# A minibinder against a thioredoxin-like fold domain-containing protein from Tylenchina

Target sequence: MSFKPTKGLLIKDWKQDVIYLVQVPRTHVIPSPSPFALKLETWIRMNGLTYRNVSNEGSKGSSKGQIPFIELNGRQFADSNQIIEHLKNYFKLSIDSKLNSMERAHLRAYTILIEESLFRCLQYFRSIDFGWLFTEKGLLAHAKGFQKLLAQKFGAKKLQKAIKNSVYAQGYGRHSLIEIEEIAKKDLIALSTLLGDKPFLFGSTPTTMLYFWFISTIY

Starting binder, 66 residues: GGLLFLGYQMQIARDVIMLLLLGEPAEARRVLDREYRRFDADPELTDHDRKRLKVVYDYYSRVIDQ

Backbone model:
């Protein structure tokens, strides 16, 4: 989905070292309809970084029309993975720092497996049956009454259509349901095999990869 | 391998993170404890899977307490 590019900074009176995370307004049903915005916000919080949510007012994007983006110290950064790499370097974070060069290569490969295959399978399932996200197994165990009903009827249709267009353009949306189910199964088996006997893919604490599990269960 | 363990880890991550992003840390704690007890009691988990599930539980407990 493309958003209206901003010209210059959205936040003019920014404070030093405060991350201004620009994303669509938060809802009471889910924190954001953007899985990459959710990934980025989660990662920022888990690393104890100071940030403020800034509404894109439904339509504003980065200088290139992207959501999510951040503004930090008078500069804009887009693309959730590029933002994470910038923040690691700028704030000198130790997350992922214990990984050797082979493990860093694997982290890159596993990230692509999750973001460009498993996640696309989940988007495919949403393009056909969006309702499970708003069931008692999902977020609606905590949603209330009438707002829950409205989100199911109206917000789901709009988001479902956007997702359908996205997976069709990407390519997975042109497969049958059975084909997608097989791809998703193979991806999960691969991840289970790579996990082996470990609690997290790279040991006893999570890496940046933790946040991709989040994506796979939300949507 | 253990697709069952993978599924449980993914459910814990989803539930805790979403509730923290919604500003509900008390509910995140209640859900984490409830789901951990349920998953830990699953007879299909091996003893090894229970040990690594405890590591996951401890990590998310620390995340909630931040």
């Amino acid at each position: 989905m493309s958003f209206k590019p901003t010209k210059g900074l959205l936040i003019k009176d920014w404070k030093q070292d405060v991350i201004y995370l620009v994303q669509v307004p938060r809802t009471h049903v889910i924190p954001s309809p953007s899985p990459f915005a959710l990934k980025l916000e989660t990662w920022i919080r888990m690393n104890g970084l100071t940030y403020r949510n800034v509404s894109n007012e439904g339509s504003k994007g980065s200088s290139k029309g992207q959501i999510p983006f951040i503004e930090l110290n008078g500069r804009q950064f887009a693309d959730s993975n590029q933002i994470i790499e910038h923040l690691k370097n700028y704030f000198k974070l130790s997350i992922d720092s214990k990984l050797n060069s082979m493990e860093r290569a694997h982290l890159r490969a596993y990230t692509i497996l999750i973001e460009e295959s498993l996640f696309r399978c989940l988007q495919y399932f949403r393009s056909i049956d969006f309702g499970w996200l708003f069931t008692e197994k999902g977020l609606l165990a905590h949603a209330k009454g009438f707002q829950k009903l409205l989100a199911q009827k109206f917000g789901a249709k709009k988001l479902q259509k956007a997702i359908k267009n996205s997976v069709y353009a990407q390519g997975y949306g042109r497969h049958s349901l059975i084909e997608i189910e097989e791809i998703a199964k193979k991806d999960l088996i691969a991840l289970s095999t790579l996990l082996g006997d470990k609690p997290f893919l790279f040991g006893s604490t999570p890496t940046t990869m933790l946040y991709f599990w989040f994506i796979s269960t939300i949507y | 391998g253990g697709l069952l363990f993978l599924g449980y880890q993914m459910q814990i991550a989803r539930d805790v993170i979403m509730l923290l992003l919604l500003g509900e840390p008390a509910e995140a704690r209640r859900v984490l404890d409830r789901e951990y007890r349920r998953f830990d009691a699953d007879p299909e988990l091996t003893d090894h899977d229970r040990k690594r599930l405890k590591v996951v539980y401890d990590y998310y407990s620390r995340v909630i307490d931040q």

The binder meets the target with helices 1 and 3. Helix 1 runs from the target's Leu188, Ile189 and Ser192, past Phe214, to Pro31. Helix 3 follows the target loop from Gly196 to Phe200 and reaches Met46.

All structures and binding effects here are computed, so however reasonable they look, none has been measured. Each mutant is built on the template, the best design so far, and compared with it.

## Helix 1 and neighboring contacts

Leu19Asn, Leu22Arg and Tyr59Trp together rank level with the template, which stays. The polar replacements give up packing on the target's His142 and Pro31, and Arg22 only grazes target His28. On helix 3, Trp59 keeps tyrosine's contacts with target Met46, Phe200 and Pro206, though not Leu210, suggesting room for a larger ring.

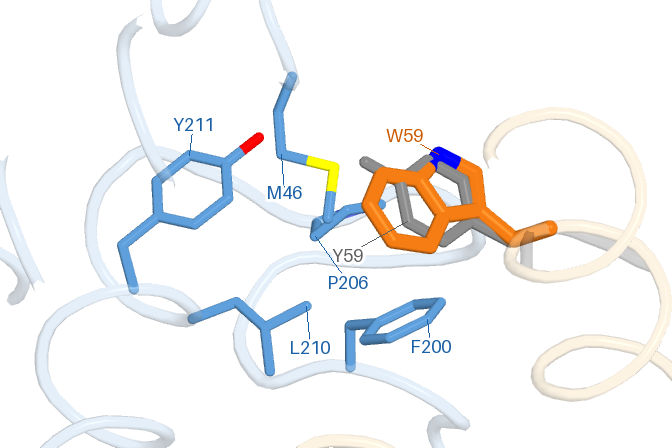
Tyr59Trp near target Met46, Phe200 and Pro206, with the old side chain gray, the new one orange and target residues blue. Here and below, any dashes link polar atoms that lie close in one sampled model; the description keeps to bonds found in a majority of the models.

The combination of Leu3Ile, Gln9Tyr and Glu27His ranks worse. Ile3 still touches target Leu188 and Ile189 but misses Ser192, and His27 loses glutamate's contact with target His142. Tyr9 packs against target Phe200, Leu210 and Trp213, yet forfeits glutamine's hydrogen bonds to Trp213 and the Pro199 backbone. The added packing may not repay those losses.

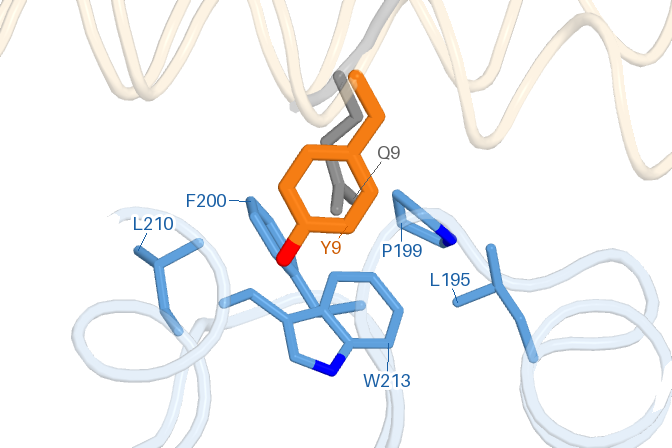
Gln9Tyr beside target Pro199, Phe200, Leu210 and Trp213.

Leu6Arg, Arg14Asn and Leu19Phe bring a large predicted loss. No reliable binding pose emerges, so we can reason only from the template. There, Leu6 rests on target Ser192 and Trp213, an awkward place to bury a charge. Asparagine may also be too short to replace Arg14 against target Thr217 and Ile218, while Phe19 adds bulk near target His142.

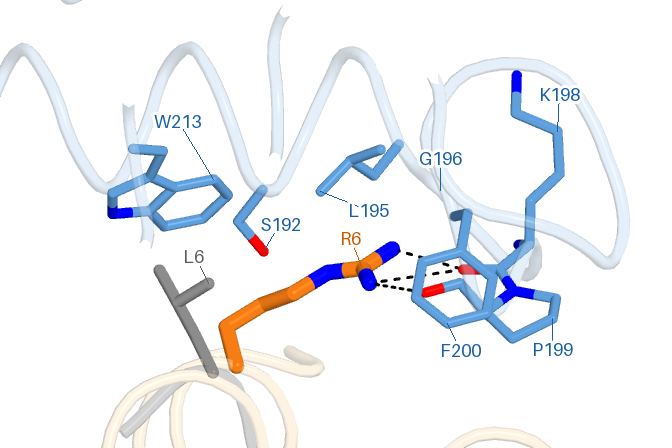
Leu6Arg among target Ser192, Leu195, Phe200 and Trp213.

With Leu3Arg, Met10Leu and Leu21Arg, the binder ranks far worse and again cannot be placed with confidence. Leu3 had covered target Leu188 and Ile189, Met10 had met Trp213 and Thr217, and Leu21 had lain against Pro31 and Glu41. Putting charges at two packed leucine positions seems a likelier cause than the conservative change at 10.

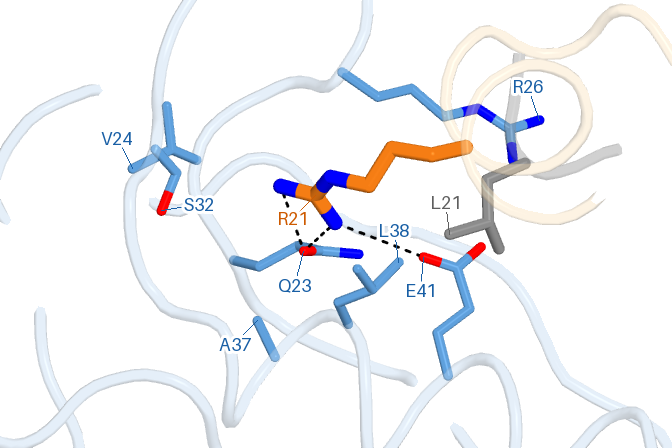
Leu21Arg near target Arg26, Leu38 and Glu41.

Pairing Leu3Lys with Tyr60Val gives a predicted loss. Lys3 hydrogen-bonds through its backbone to target Ser192 but abandons the hydrophobic patch at Leu188 and Ile189, which offers little to a charged side chain. On helix 3, Val60 loses tyrosine's faint contacts with target Met46 and Leu210.

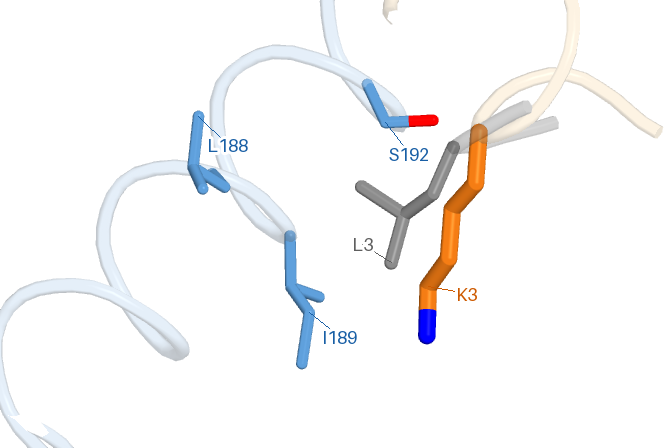
Leu3Lys beside target Leu188, Ile189 and Ser192.

Phe5Ile with Arg14Lys ranks worse. The phenylalanine ring had spanned target Leu195 and Pro199, and the shorter isoleucine holds neither. Lys14 preserves the charge but loses target Ile218 and only brushes Thr217, so reach and shape may matter at both positions.

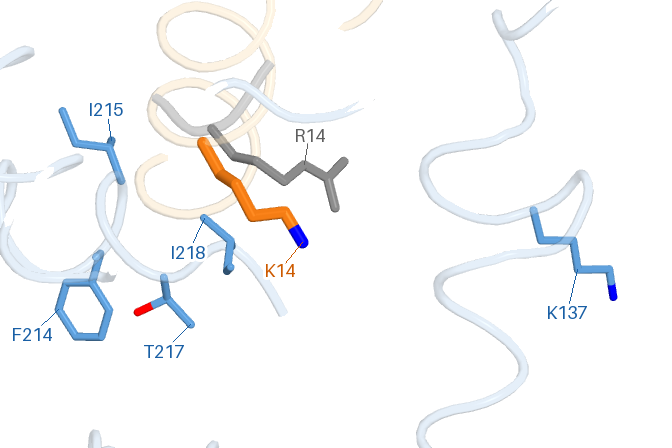
Arg14Lys near target Thr217 and Ile218.

## The middle of the site and the Asp197 loop

Ala13Gln and His48Asn give a predicted gain, and this mutant becomes the template. Ala13 had scarcely reached target Trp213 and Phe214, whereas the longer glutamine packs on Phe214. At the start of helix 3, Asn48 keeps histidine's hydrogen bond to the target Asp197 backbone and adds one to its side chain, a natural pairing of amide and carboxylate. Either substitution could be responsible. The hydrogen bond from binder Gln9 to target Trp213 disappears, so it seems dispensable.

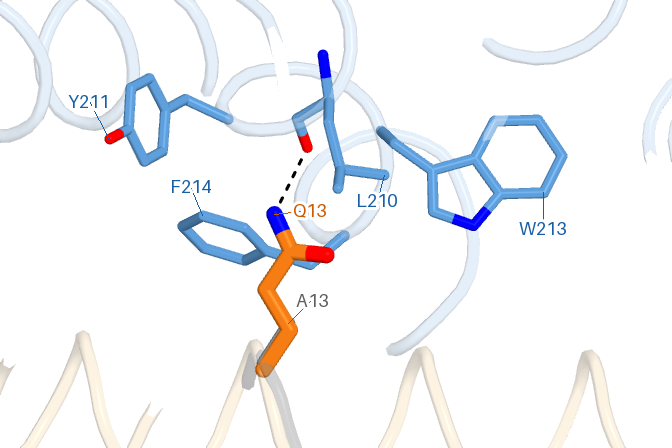
Ala13Gln beside target Tyr211, Trp213 and Phe214.

A predicted loss follows from Gln9Arg and Met18Ile. Arg9 retains the hydrogen bond to the target Pro199 backbone and adds packing on Phe200. Ile18, however, lets go of target Leu38 and barely meets Pro31, perhaps because a beta-branched side chain lacks methionine's flexible reach.

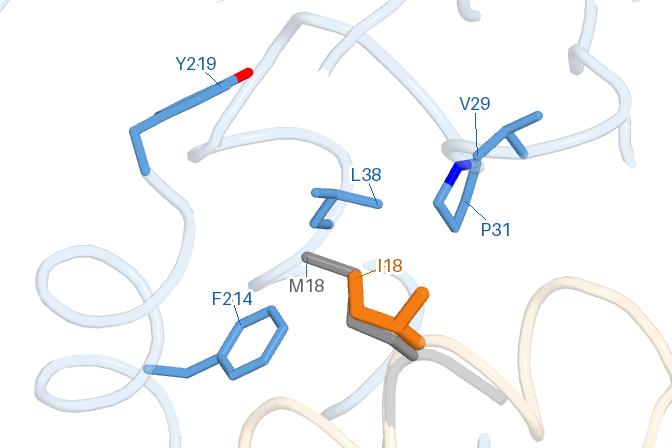
Met18Ile near target Pro31, Leu38 and Phe214.

The mutant carrying Arg14Val, Arg52Lys and Val55Leu ranks far worse. Val14 still touches target Ile218. Lys52 keeps arginine's hydrogen bond to the target Gly196 backbone but not to Lys198, and Leu55 loses target Ser204. Binder Asn48 also drops its bond to the target Asp197 backbone. These modest changes do not fully explain so large a loss.

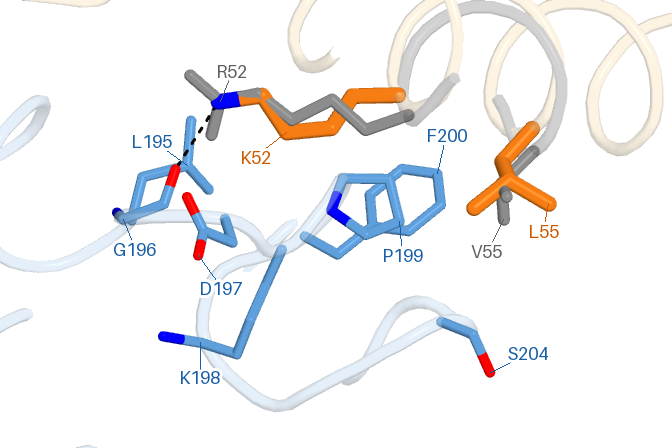
Arg52Lys and Val55Leu along target residues Leu195 to Phe200 and Ser204.

Gln9His, Tyr59Trp and Val63Leu rank better, and all three pass into the new template. His9 keeps the hydrogen bond to the target Pro199 backbone while laying its ring against Phe200. Trp59 gives up a hydrogen bond that tyrosine had formed with target Tyr211, but adds Met46 to its contacts with Phe200 and Pro206. Leu63 stays on target Met46, and binder Gln66 now bonds to the target Arg45 backbone. Fuller coverage of this nonpolar surface may explain the gain, although Tyr59Trp brought none in its earlier combination.

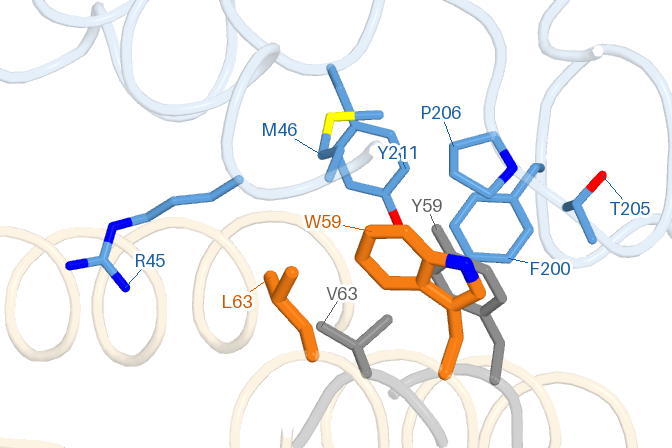
Tyr59Trp and Val63Leu around target Met46, Phe200 and Pro206.

## The Pro31 loop and the surface around Pro199

Leu19His, Leu21Tyr and Arg52Tyr produce a large predicted loss. Position 19 makes no stable contact before or after. Tyr21 loses target Arg45 but reaches Leu38 and hydrogen-bonds to Thr42, while binder Ile17 loses its own contact with that threonine. Tyr52 packs along the target loop without arginine's bonds to the Gly196 and Lys198 backbone. Both rings may be too bulky here, despite the new contacts.

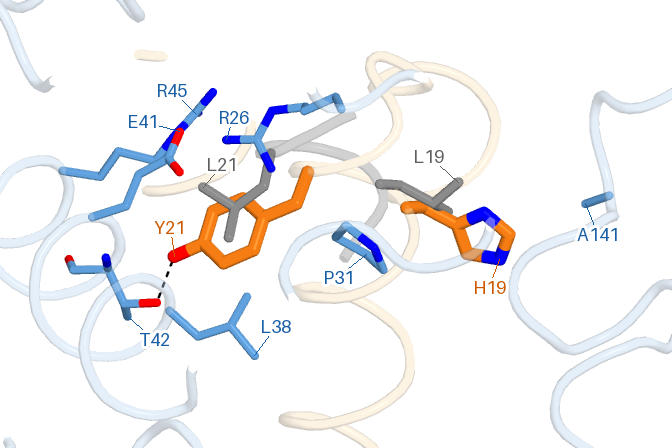
Leu21Tyr and Leu19His, with target Arg26, Pro31, Glu41 and Thr42.

Combining Phe5Leu, Leu22Arg and Tyr60Ile ranks far worse. Leu5, like isoleucine earlier, fails to hold target Leu195 and Pro199. Arg22 trades packing on target Ile30 and Pro31 for contact with His28, including a hydrogen bond to its backbone. Position 60 has no lasting target contact either way. Since Leu22Arg was tolerated in an earlier template, suspicion falls on the lost rings at 5 and 60.

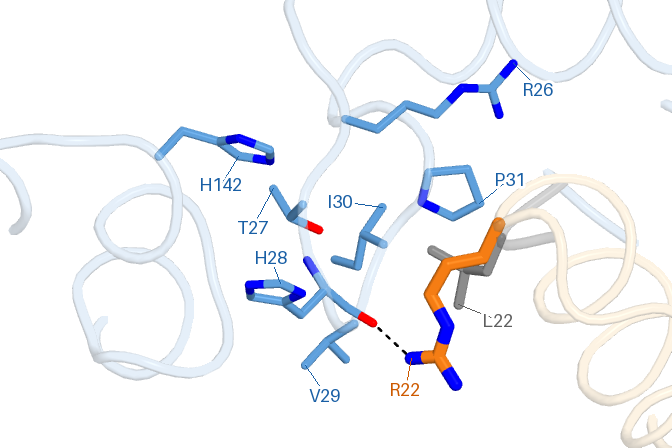
Leu22Arg beside target His28, Ile30 and Pro31.

Leu20Gln, Glu27Gln and Arg52Ser leave the ranking about unchanged, and the template stays. Gln20 loses a backbone hydrogen bond to target Arg45, and position 27 remains out of steady contact. Ser52 replaces arginine's bonds to the target Gly196 and Lys198 backbone with one to the Asp197 backbone, which binder Asn48 releases. Arginine therefore seems replaceable, and its lost bonds alone are unlikely to explain the lysine and tyrosine mutants.

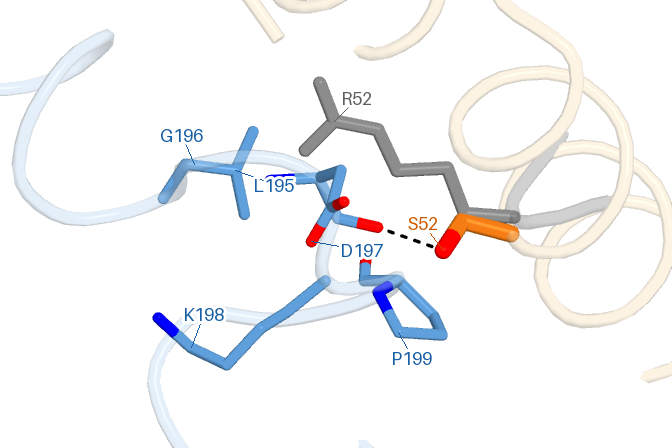
Arg52Ser against target residues Leu195 to Pro199.

For Phe5Gln with Val55Gln, the predicted loss is large. Gln5 keeps target Leu195 but loses Pro199, and Gln55 keeps Pro199 but loses Ser204. Binder Leu3 also comes off target Leu188 and Ile189, suggesting that polar amides around Pro199 unsettle the start of helix 1.

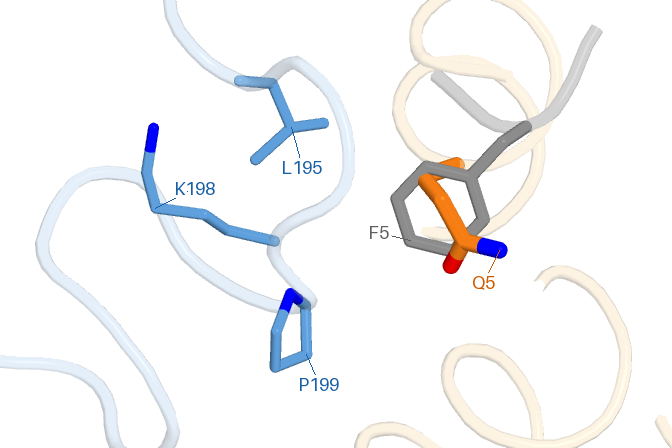
Phe5Gln near target Leu195, Lys198 and Pro199.

Leu3Trp and Trp59Ile rank far worse. Trp3 still covers target Leu188 and Ile189, but binder positions 2, 3 and 6 all lose Ser192, as though the large ring displaces the helix. Ile59 retains target Phe200 and Pro206 without reaching Met46, and binder His9 loses its bond to the target Pro199 backbone.

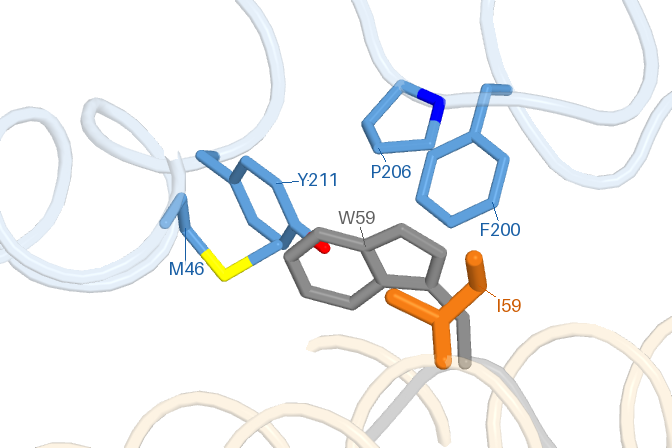
Trp59Ile among target Met46, Phe200, Pro206 and Tyr211.

## The whole interface

The best design carries Gln9His, Ala13Gln, His48Asn, Tyr59Trp and Val63Leu. It ranks better than the starting binder, and its interface is predicted with confidence.

Its sequence: GGLLFLGYHMQIQRDVIMLLLLGEPAEARRVLDREYRRFDADPELTDNDRKRLKVVYDWYSRLIDQ

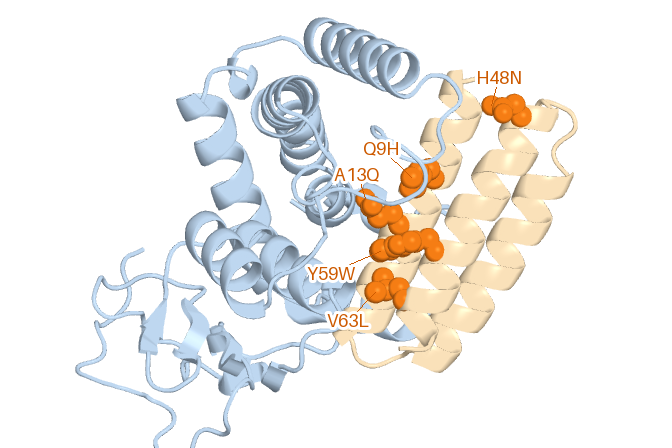
The final complex, with the target pale blue, the binder pale orange and side chains that differ from the start as orange spheres.

Every mutant combines substitutions, so preferences at single positions are inferences. On helix 1, the predictions favor leucines at 3 and 6 over the target's Leu188 patch, phenylalanine at 5 across Leu195 and Pro199, and flexible or nonpolar packing from Met18 and Leu21 near target Pro31. Position 9 suits a compact hydrogen bonder facing the target Pro199 backbone, and position 13 suits glutamine, which finally rests on target Tyr211 and Ile215.

On helix 3, they favor asparagine at 48 for target Asp197, arginine or serine at 52 for the same loop, a small valine at 55, and tryptophan at 59 with leucine at 63 over target Met46. They argue against charges at binder positions 3, 6 and 21, extra bulk at 3, 21 and 55, loss of the ring at 5, 59 or 60, and replacement of Arg14.